User: What chemical problem does a binder face on this Cupin type-2 domain-containing protein from Pusillimonas?

Target: MNGFKVRRIEDAEYVSYGPKSDLRVLIGDARQSTPIRTALQTCQPGYDVPFHCHPYIEYLIVLEGSAEFRIEDDGVQTVVAKKGDTVELHPGVWHAFTTSPTEVTQLLGIHISSERIVNYKPDVKIDSRGFRIEG

Starting minibinder: MSEEEAVREFRRLLLEEDPEILERLEREPDLLRGFLRFWHAVVSPRRSGYNVDNMTPRELRRIFRYYVRYARSYYRFNPGRAFRRVRKYA

Structure prediction before any mutation:
Amino acid sequence: MNGFKVRRIEDAEYVSYGPKSDLRVLIGDARQSTPIRTALQTCQPGYDVPFHCHPYIEYLIVLEGSAEFRIEDDGVQTVVAKKGDTVELHPGVWHAFTTSPTEVTQLLGIHISSERIVNYKPDVKIDSRGFRIEG
Amino acid sequence: MSEEEAVREFRRLLLEEDPEILERLEREPDLLRGFLRFWHAVVSPRRSGYNVDNMTPRELRRIFRYYVRYARSYYRFNPGRAFRRVRKYA
Repeated sequence: MNGFKVRRIEDAEYVSYGPKSDLRVLIGDARQSTPIRTALQTCQPGYDVPFHCHPYIEYLIVLEGSAEFRIEDDGVQTVVAKKGDTVELHPGVWHAFTTSPTEVTQLLGIHISSERIVNYKPDVKIDSRGFRIEG
Repeated sequence: MSEEEAVREFRRLLLEEDPEILERLEREPDLLRGFLRFWHAVVSPRRSGYNVDNMTPRELRRIFRYYVRYARSYYRFNPGRAFRRVRKYA
């Protein structure tokens, strides 16, 4: 057994959020065999991600484009994260974001967890893997 | 188990593994109960009939392991912000 592994992006689990967004799981699997989970999310201009939270810390790094975040932390805070910025979201912190109206946005999401746990508002539909289903 | 039973068992686990955090939780009325309710809500995906009053010992231990492994340092180093959120569940 090798002391290393190359995870190829073409082999990454693919999740479609419809024509305007998708997600590729770069680290993580259904067996929860990794200490963290990461995913690369690509969003067409103006894509909206609804409010959600996690029981663990999440880092969202903007690799391309930008996103305006709405974060529940003693009221709703609004902040724009641009290319190179990292948004750090603590356990139980509800957040939503809308991506740049003019550019494709790519975000690298990092979950400090082997298991993917996402809490959405009741009106958001989710599949058996816990990924939200567009409308 | 009942919510009261679950709170008592969760307290026992905290006393053994993280007595400093337990001491902080016990400084305020019902905060420990709120803490368990919060962790149940954010760790357990939406399921029909799922609440603290229906929790099995296995589910309680899963919640506790999750807290210890992934969130304990957050409460240790950010208590004002972390416990403010928990109070809403008390």

Reply: It must fit a site made mostly of loops, where nonpolar side chains lie beside acidic ones that are costly to strip of water. At the start, the binder's Trp39, Val42 and Tyr66 rest on the target's Pro55, and its Tyr74 on His90 and Pro91. Binder Arg81 and Arg85 pair with target Asp73. All structures and binding changes here are computed, not measured.

User: Is N78F/R81E a gain-of-affinity pair of substitutions?

Reply: Yes, predicted affinity improves greatly. Asn78, in a binder loop, has no lasting contact, whereas Phe78 lies against the target's Ile57, Glu88 and His90. In helix 5, Glu81 touches His90 but trades a salt bridge to Asp73 for a like-charge approach. Burying the ring plausibly outweighs that repulsion, though neither substitution is tested alone. This mutant becomes the running best.

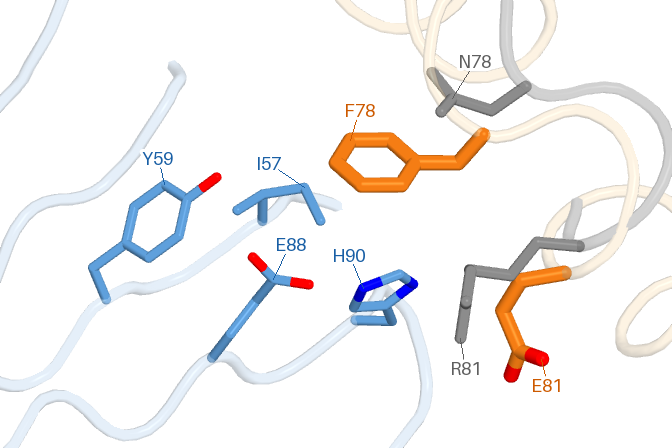
N78F/R81E near target Ile57, Tyr59, Glu88 and His90, with old side chains gray, new ones orange and target residues blue. These views use one predicted model apiece and draw its polar contacts as dashes; the text goes by what most predictions agree on, which may be fewer bonds.

User: Should I expect R46E/R85L to boost binding?

Reply: No, expect a decline. The binder's loop residue Arg46 hydrogen-bonds to the target's Val124 backbone and touches Ile126; glutamate keeps neither contact. In helix 5, Leu85 gives up the Asp73 salt bridge and only grazes His90 and Pro91. Either loss could be responsible.

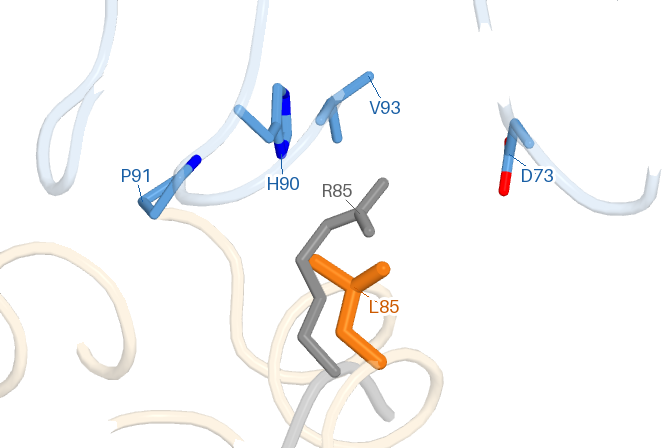
R85L with target Asp73, His90, Pro91 and Val93.

User: Evaluate R85F: better binder, worse binder, or equivalent?

Reply: A much worse binder, by prediction. The phenylalanine settles on target Val93 but cannot pair with Asp73. Nonpolar contact here seems a poor exchange for arginine's charge and hydrogen bonds.

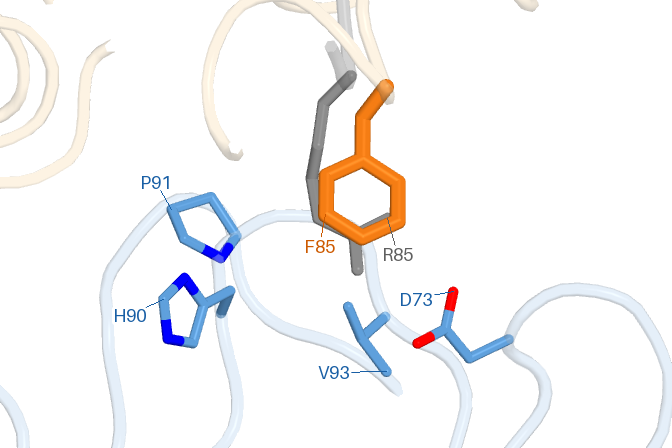
R85F with target Asp73, His90, Pro91 and Val93.

User: Is F38L/Y74L worse at binding the target than the running best?

Reply: Yes, it is predicted to be far worse, and cannot be placed reliably on the target. Beforehand, Phe38 in helix 3 touches target Pro91, while Tyr74 in helix 4 covers Ile57, His90 and Pro91 and hydrogen-bonds to His90. Leucine offers neither a flat ring nor a hydroxyl, but the blame cannot be divided.

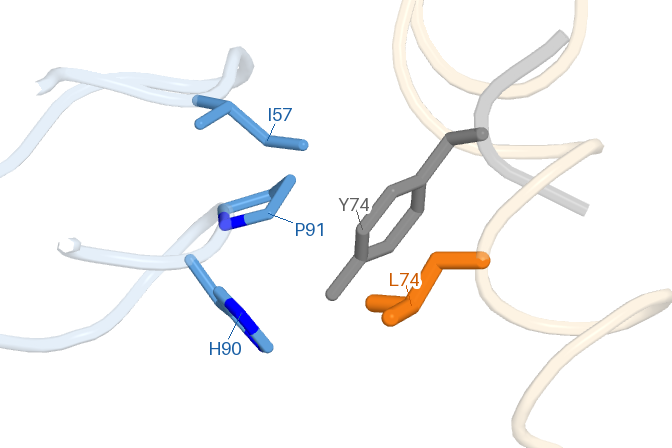
Y74L with target Ile57, His90 and Pro91.

User: Could R84N boost the binder's affinity?

Reply: No, it is predicted to reduce binding. Arg84 in helix 5 forms salt bridges with target Asp73 and Asp74. The short, neutral asparagine holds neither, and binder Arg85 also loses its pairing with Asp73, which may add to the cost.

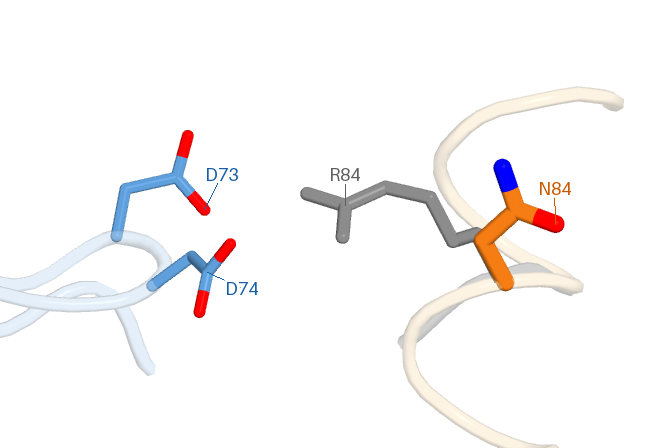
R84N with target Asp73 and Asp74.

User: Is F38Y/E81Q a gain-of-affinity mutant?

Reply: No, predicted affinity falls sharply. Binder Tyr38 hydrogen-bonds to the backbone of target Pro91, where phenylalanine made a nonpolar contact. Gln81 stays on His90 and removes the like charge near Asp73. Both look harmless or helpful, so the contacts do not explain the drop.

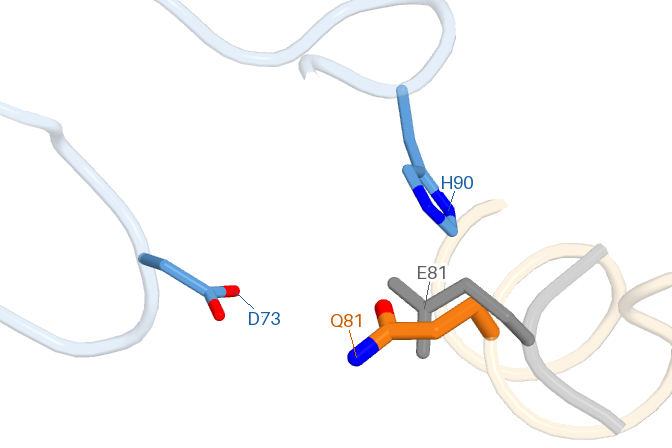
E81Q with target Asp73 and His90.

User: Should I expect R84Q to boost binding?

Reply: No, expect essentially no change. Glutamine also loses the bridges to Asp73 and Asp74, but the interface shifts. Binder Val42 gains target Gly92, Pro45 gains Trp94 and Arg69 pairs with Glu115, while Phe38, Trp39 and Arg62 lose contacts. This may compensate, so the missing bridges alone cannot explain the asparagine result. The running best keeps Arg84.

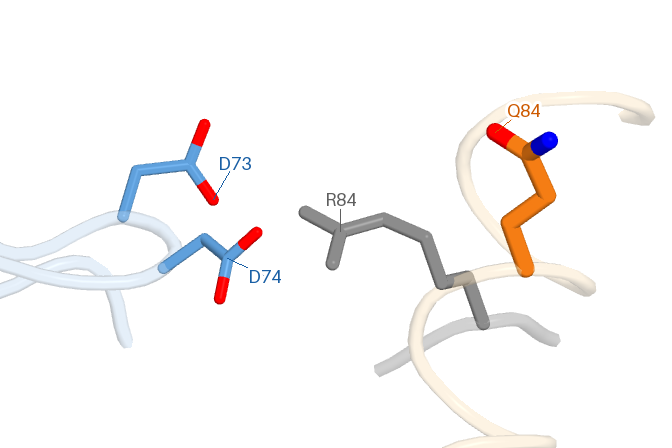
R84Q with target Asp73 and Asp74.

User: Evaluate R84V: better, worse, or equivalent?

Reply: Far worse in the prediction, with no dependable bound arrangement. Valine cannot pair with the target's aspartates, but neither can glutamine. Valine and asparagine both favor helices less than arginine and glutamine do, so helix 5 itself may suffer.

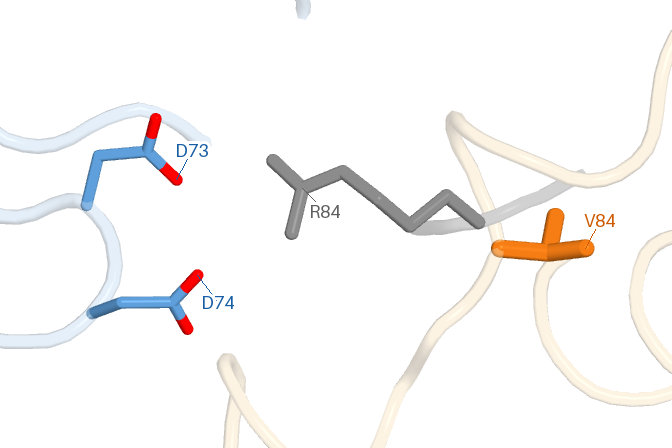
R84V with target Asp73 and Asp74.

User: Is S44F/R85F worse at binding than the running best?

Reply: Yes, its computed binding is much worse. The binder's loop residue Ser44 brushes target Asn119, and Phe44 finds no stable partner. Phe85 exchanges the Asp73 bridge for contact with His90 and Val93, and Arg84 loses Asp74. R85F alone already fares badly, and S44F does not rescue it.

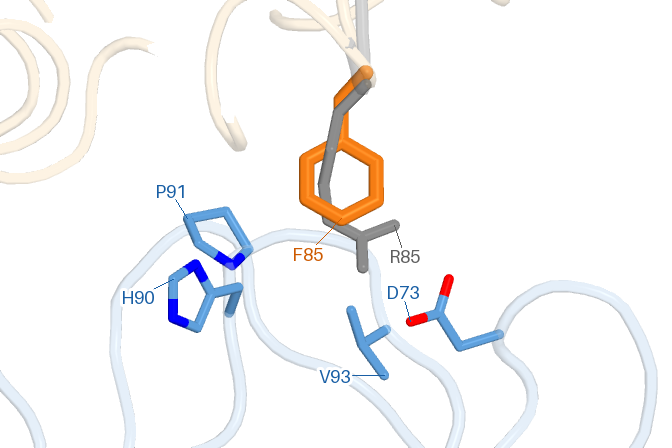
R85F with target Asp73, His90, Pro91 and Val93.

User: Could A41I/F78V strengthen binding?

Reply: No, it is expected to weaken binding greatly, and the model finds no convincing complex. Ala41 in helix 3 sits at the edge of target Asn119, where isoleucine adds bulk. Valine is probably too small to span Ile57, Glu88 and His90 as Phe78 does. Either substitution could contribute.

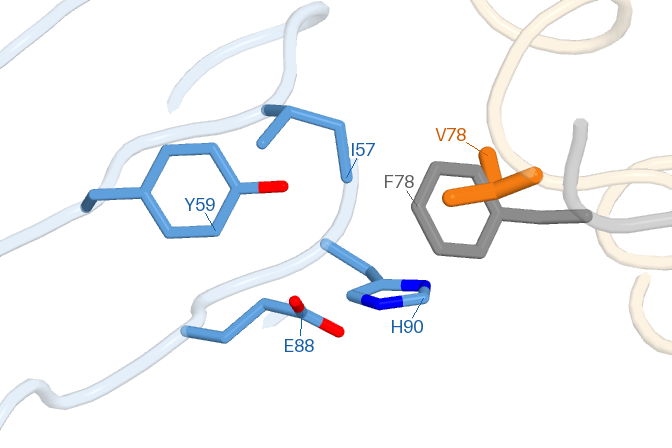
F78V with target Ile57, Tyr59, Glu88 and His90.

User: Is R46F/R85W a gain-of-affinity mutant?

Reply: No, modelled affinity drops steeply. Phe46 loses the arginine's hold on target Val124 and Ile126, and Trp85 leans on Val93 instead of pairing with Asp73. This fits the other nonpolar replacements of Arg85, though both changes may matter.

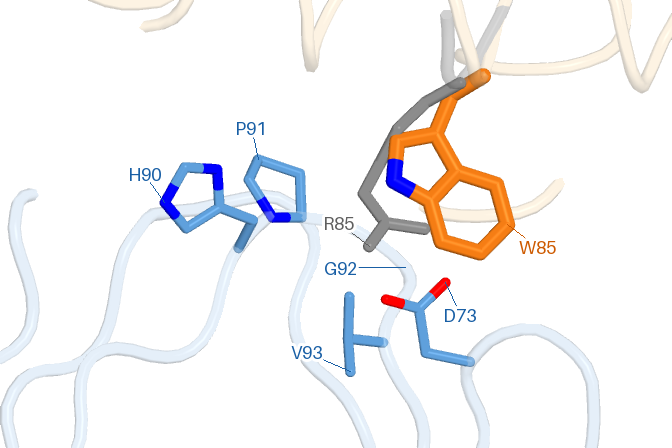
R85W with target Asp73, His90, Pro91, Gly92 and Val93.

User: Should I expect F78I/E81M to boost binding?

Reply: No, expect a large decline, with the binder's placement uncertain. Both original residues touch target His90. Methionine removes the like charge near Asp73, but isoleucine lacks the flat face that Phe78 lays across Ile57, Glu88 and His90. The lost ring is a plausible but unproven cause.

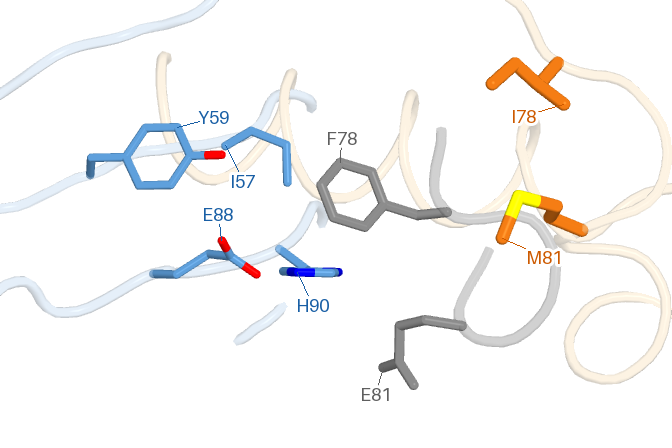
F78I/E81M with target Ile57, Tyr59, Glu88 and His90.

User: Evaluate S73Q: better, worse, or equivalent?

Reply: It is predicted to be a better binder. Ser73 in helix 4 has no persistent contact, and glutamine only just reaches target Ile112. Elsewhere, binder Val42 gains Pro91 and Gly92 and Pro45 gains Trp94, while Phe38, Trp39 and Arg62 lose contacts. R84Q shifts similarly without benefit, so glutamine's stronger helix preference may be the reason. S73Q joins the running best.

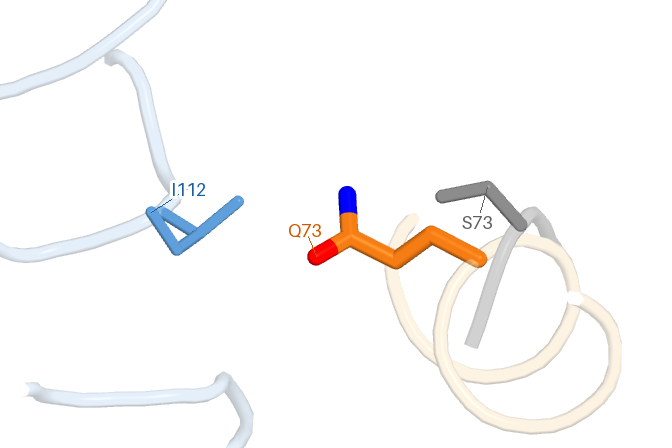
S73Q with target Ile112.

User: Is D30G worse at binding than the running best?

Reply: No, it is predicted to be about equivalent. Neither residue in this binder loop engages the target, which probably explains the indifference. Asp30 stays.

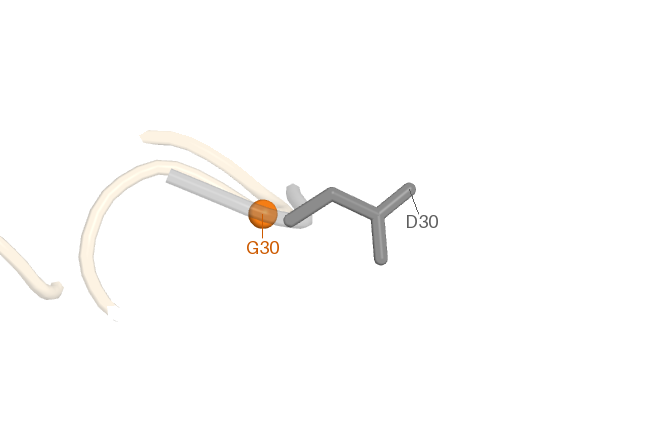
D30G, with no target residue near enough to draw.

User: Could F38W raise affinity?

Reply: No, it lowers the computed affinity. Binder Phe38 now only skims target Pro91, and tryptophan does the same, while neighboring Trp39 loses its own contact with Pro91. The larger ring may disturb how helix 3 sits.

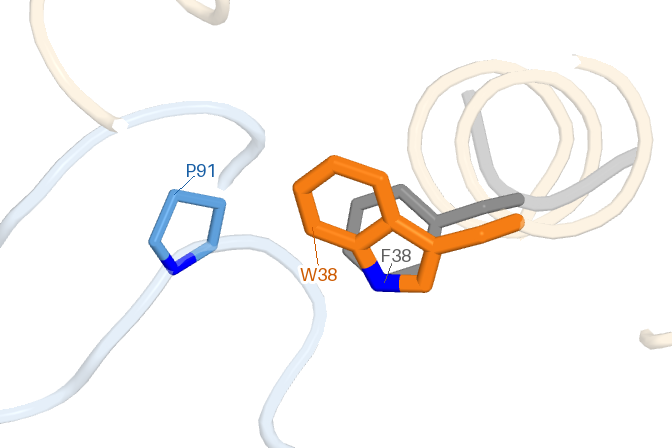
F38W with target Pro91.

User: Is R46E/F78V a gain-of-affinity mutant?

Reply: No, predicted affinity is far lower. Glu46 gives up the arginine's light contact with target Tyr120 and Ile126. Val78 loses Ile57 and Glu88 and scarcely reaches His90, and binder Tyr70 loses its hydrogen bond to Ser113. The lost ring removes more contact, though its effect is not isolated.

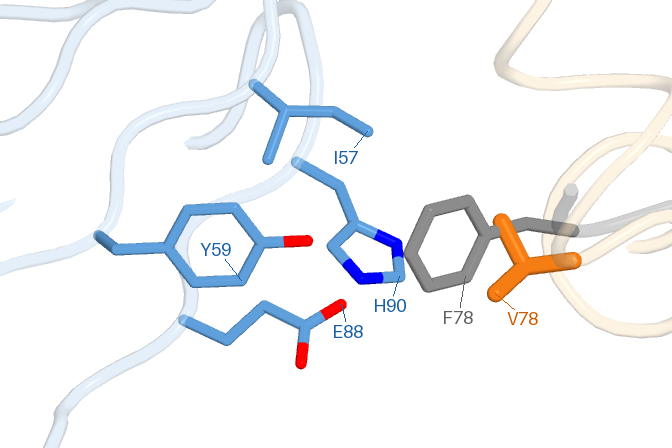
F78V with target Ile57, Tyr59, Glu88 and His90.

User: Which design is best overall?

Reply: The one carrying S73Q/N78F/R81E. Its predicted binding is far better than the starting design's, and its interface is modelled with confidence.

Final sequence: MSEEEAVREFRRLLLEEDPEILERLEREPDLLRGFLRFWHAVVSPRRSGYNVDNMTPRELRRIFRYYVRYARQYYRFFPGEAFRRVRKYA

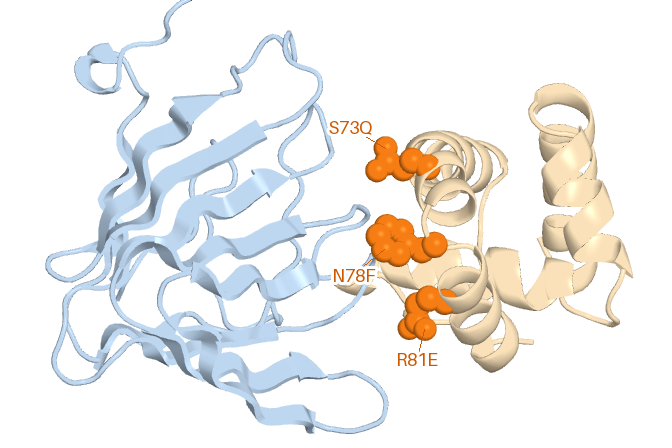
The final complex, with the target pale blue, the binder pale orange and side chains that differ from the start as orange spheres.

User: What does this target want from a binder?

Reply: The predictions favor aromatic rings at binder positions 74 and 78, covering the target's Ile57 and His90 along with nearby Pro91 and Glu88. Every mutant with an aliphatic residue at either position fares far worse, although each carries another substitution. Binder Trp39, Val42, Pro45, Tyr66 and Tyr70 extend the packing across target Pro55, Pro91, Trp94 and Ile117, and Arg69 pairs with Glu115.

Near the target's Asp73 and Asp74, the predictions favor long polar side chains. Binder Arg84 and Lys88 supply salt bridges, though glutamine is tolerated at 84. Arg85 is worth keeping, even though it ends up hydrogen-bonded to the Pro91 backbone. Glutamine is preferred to serine at binder position 73, while Glu81 has no demonstrated benefit of its own.

The predictions argue against nonpolar residues at 85, asparagine or valine at 84 and tryptophan at 38, and give no support for replacing Arg46.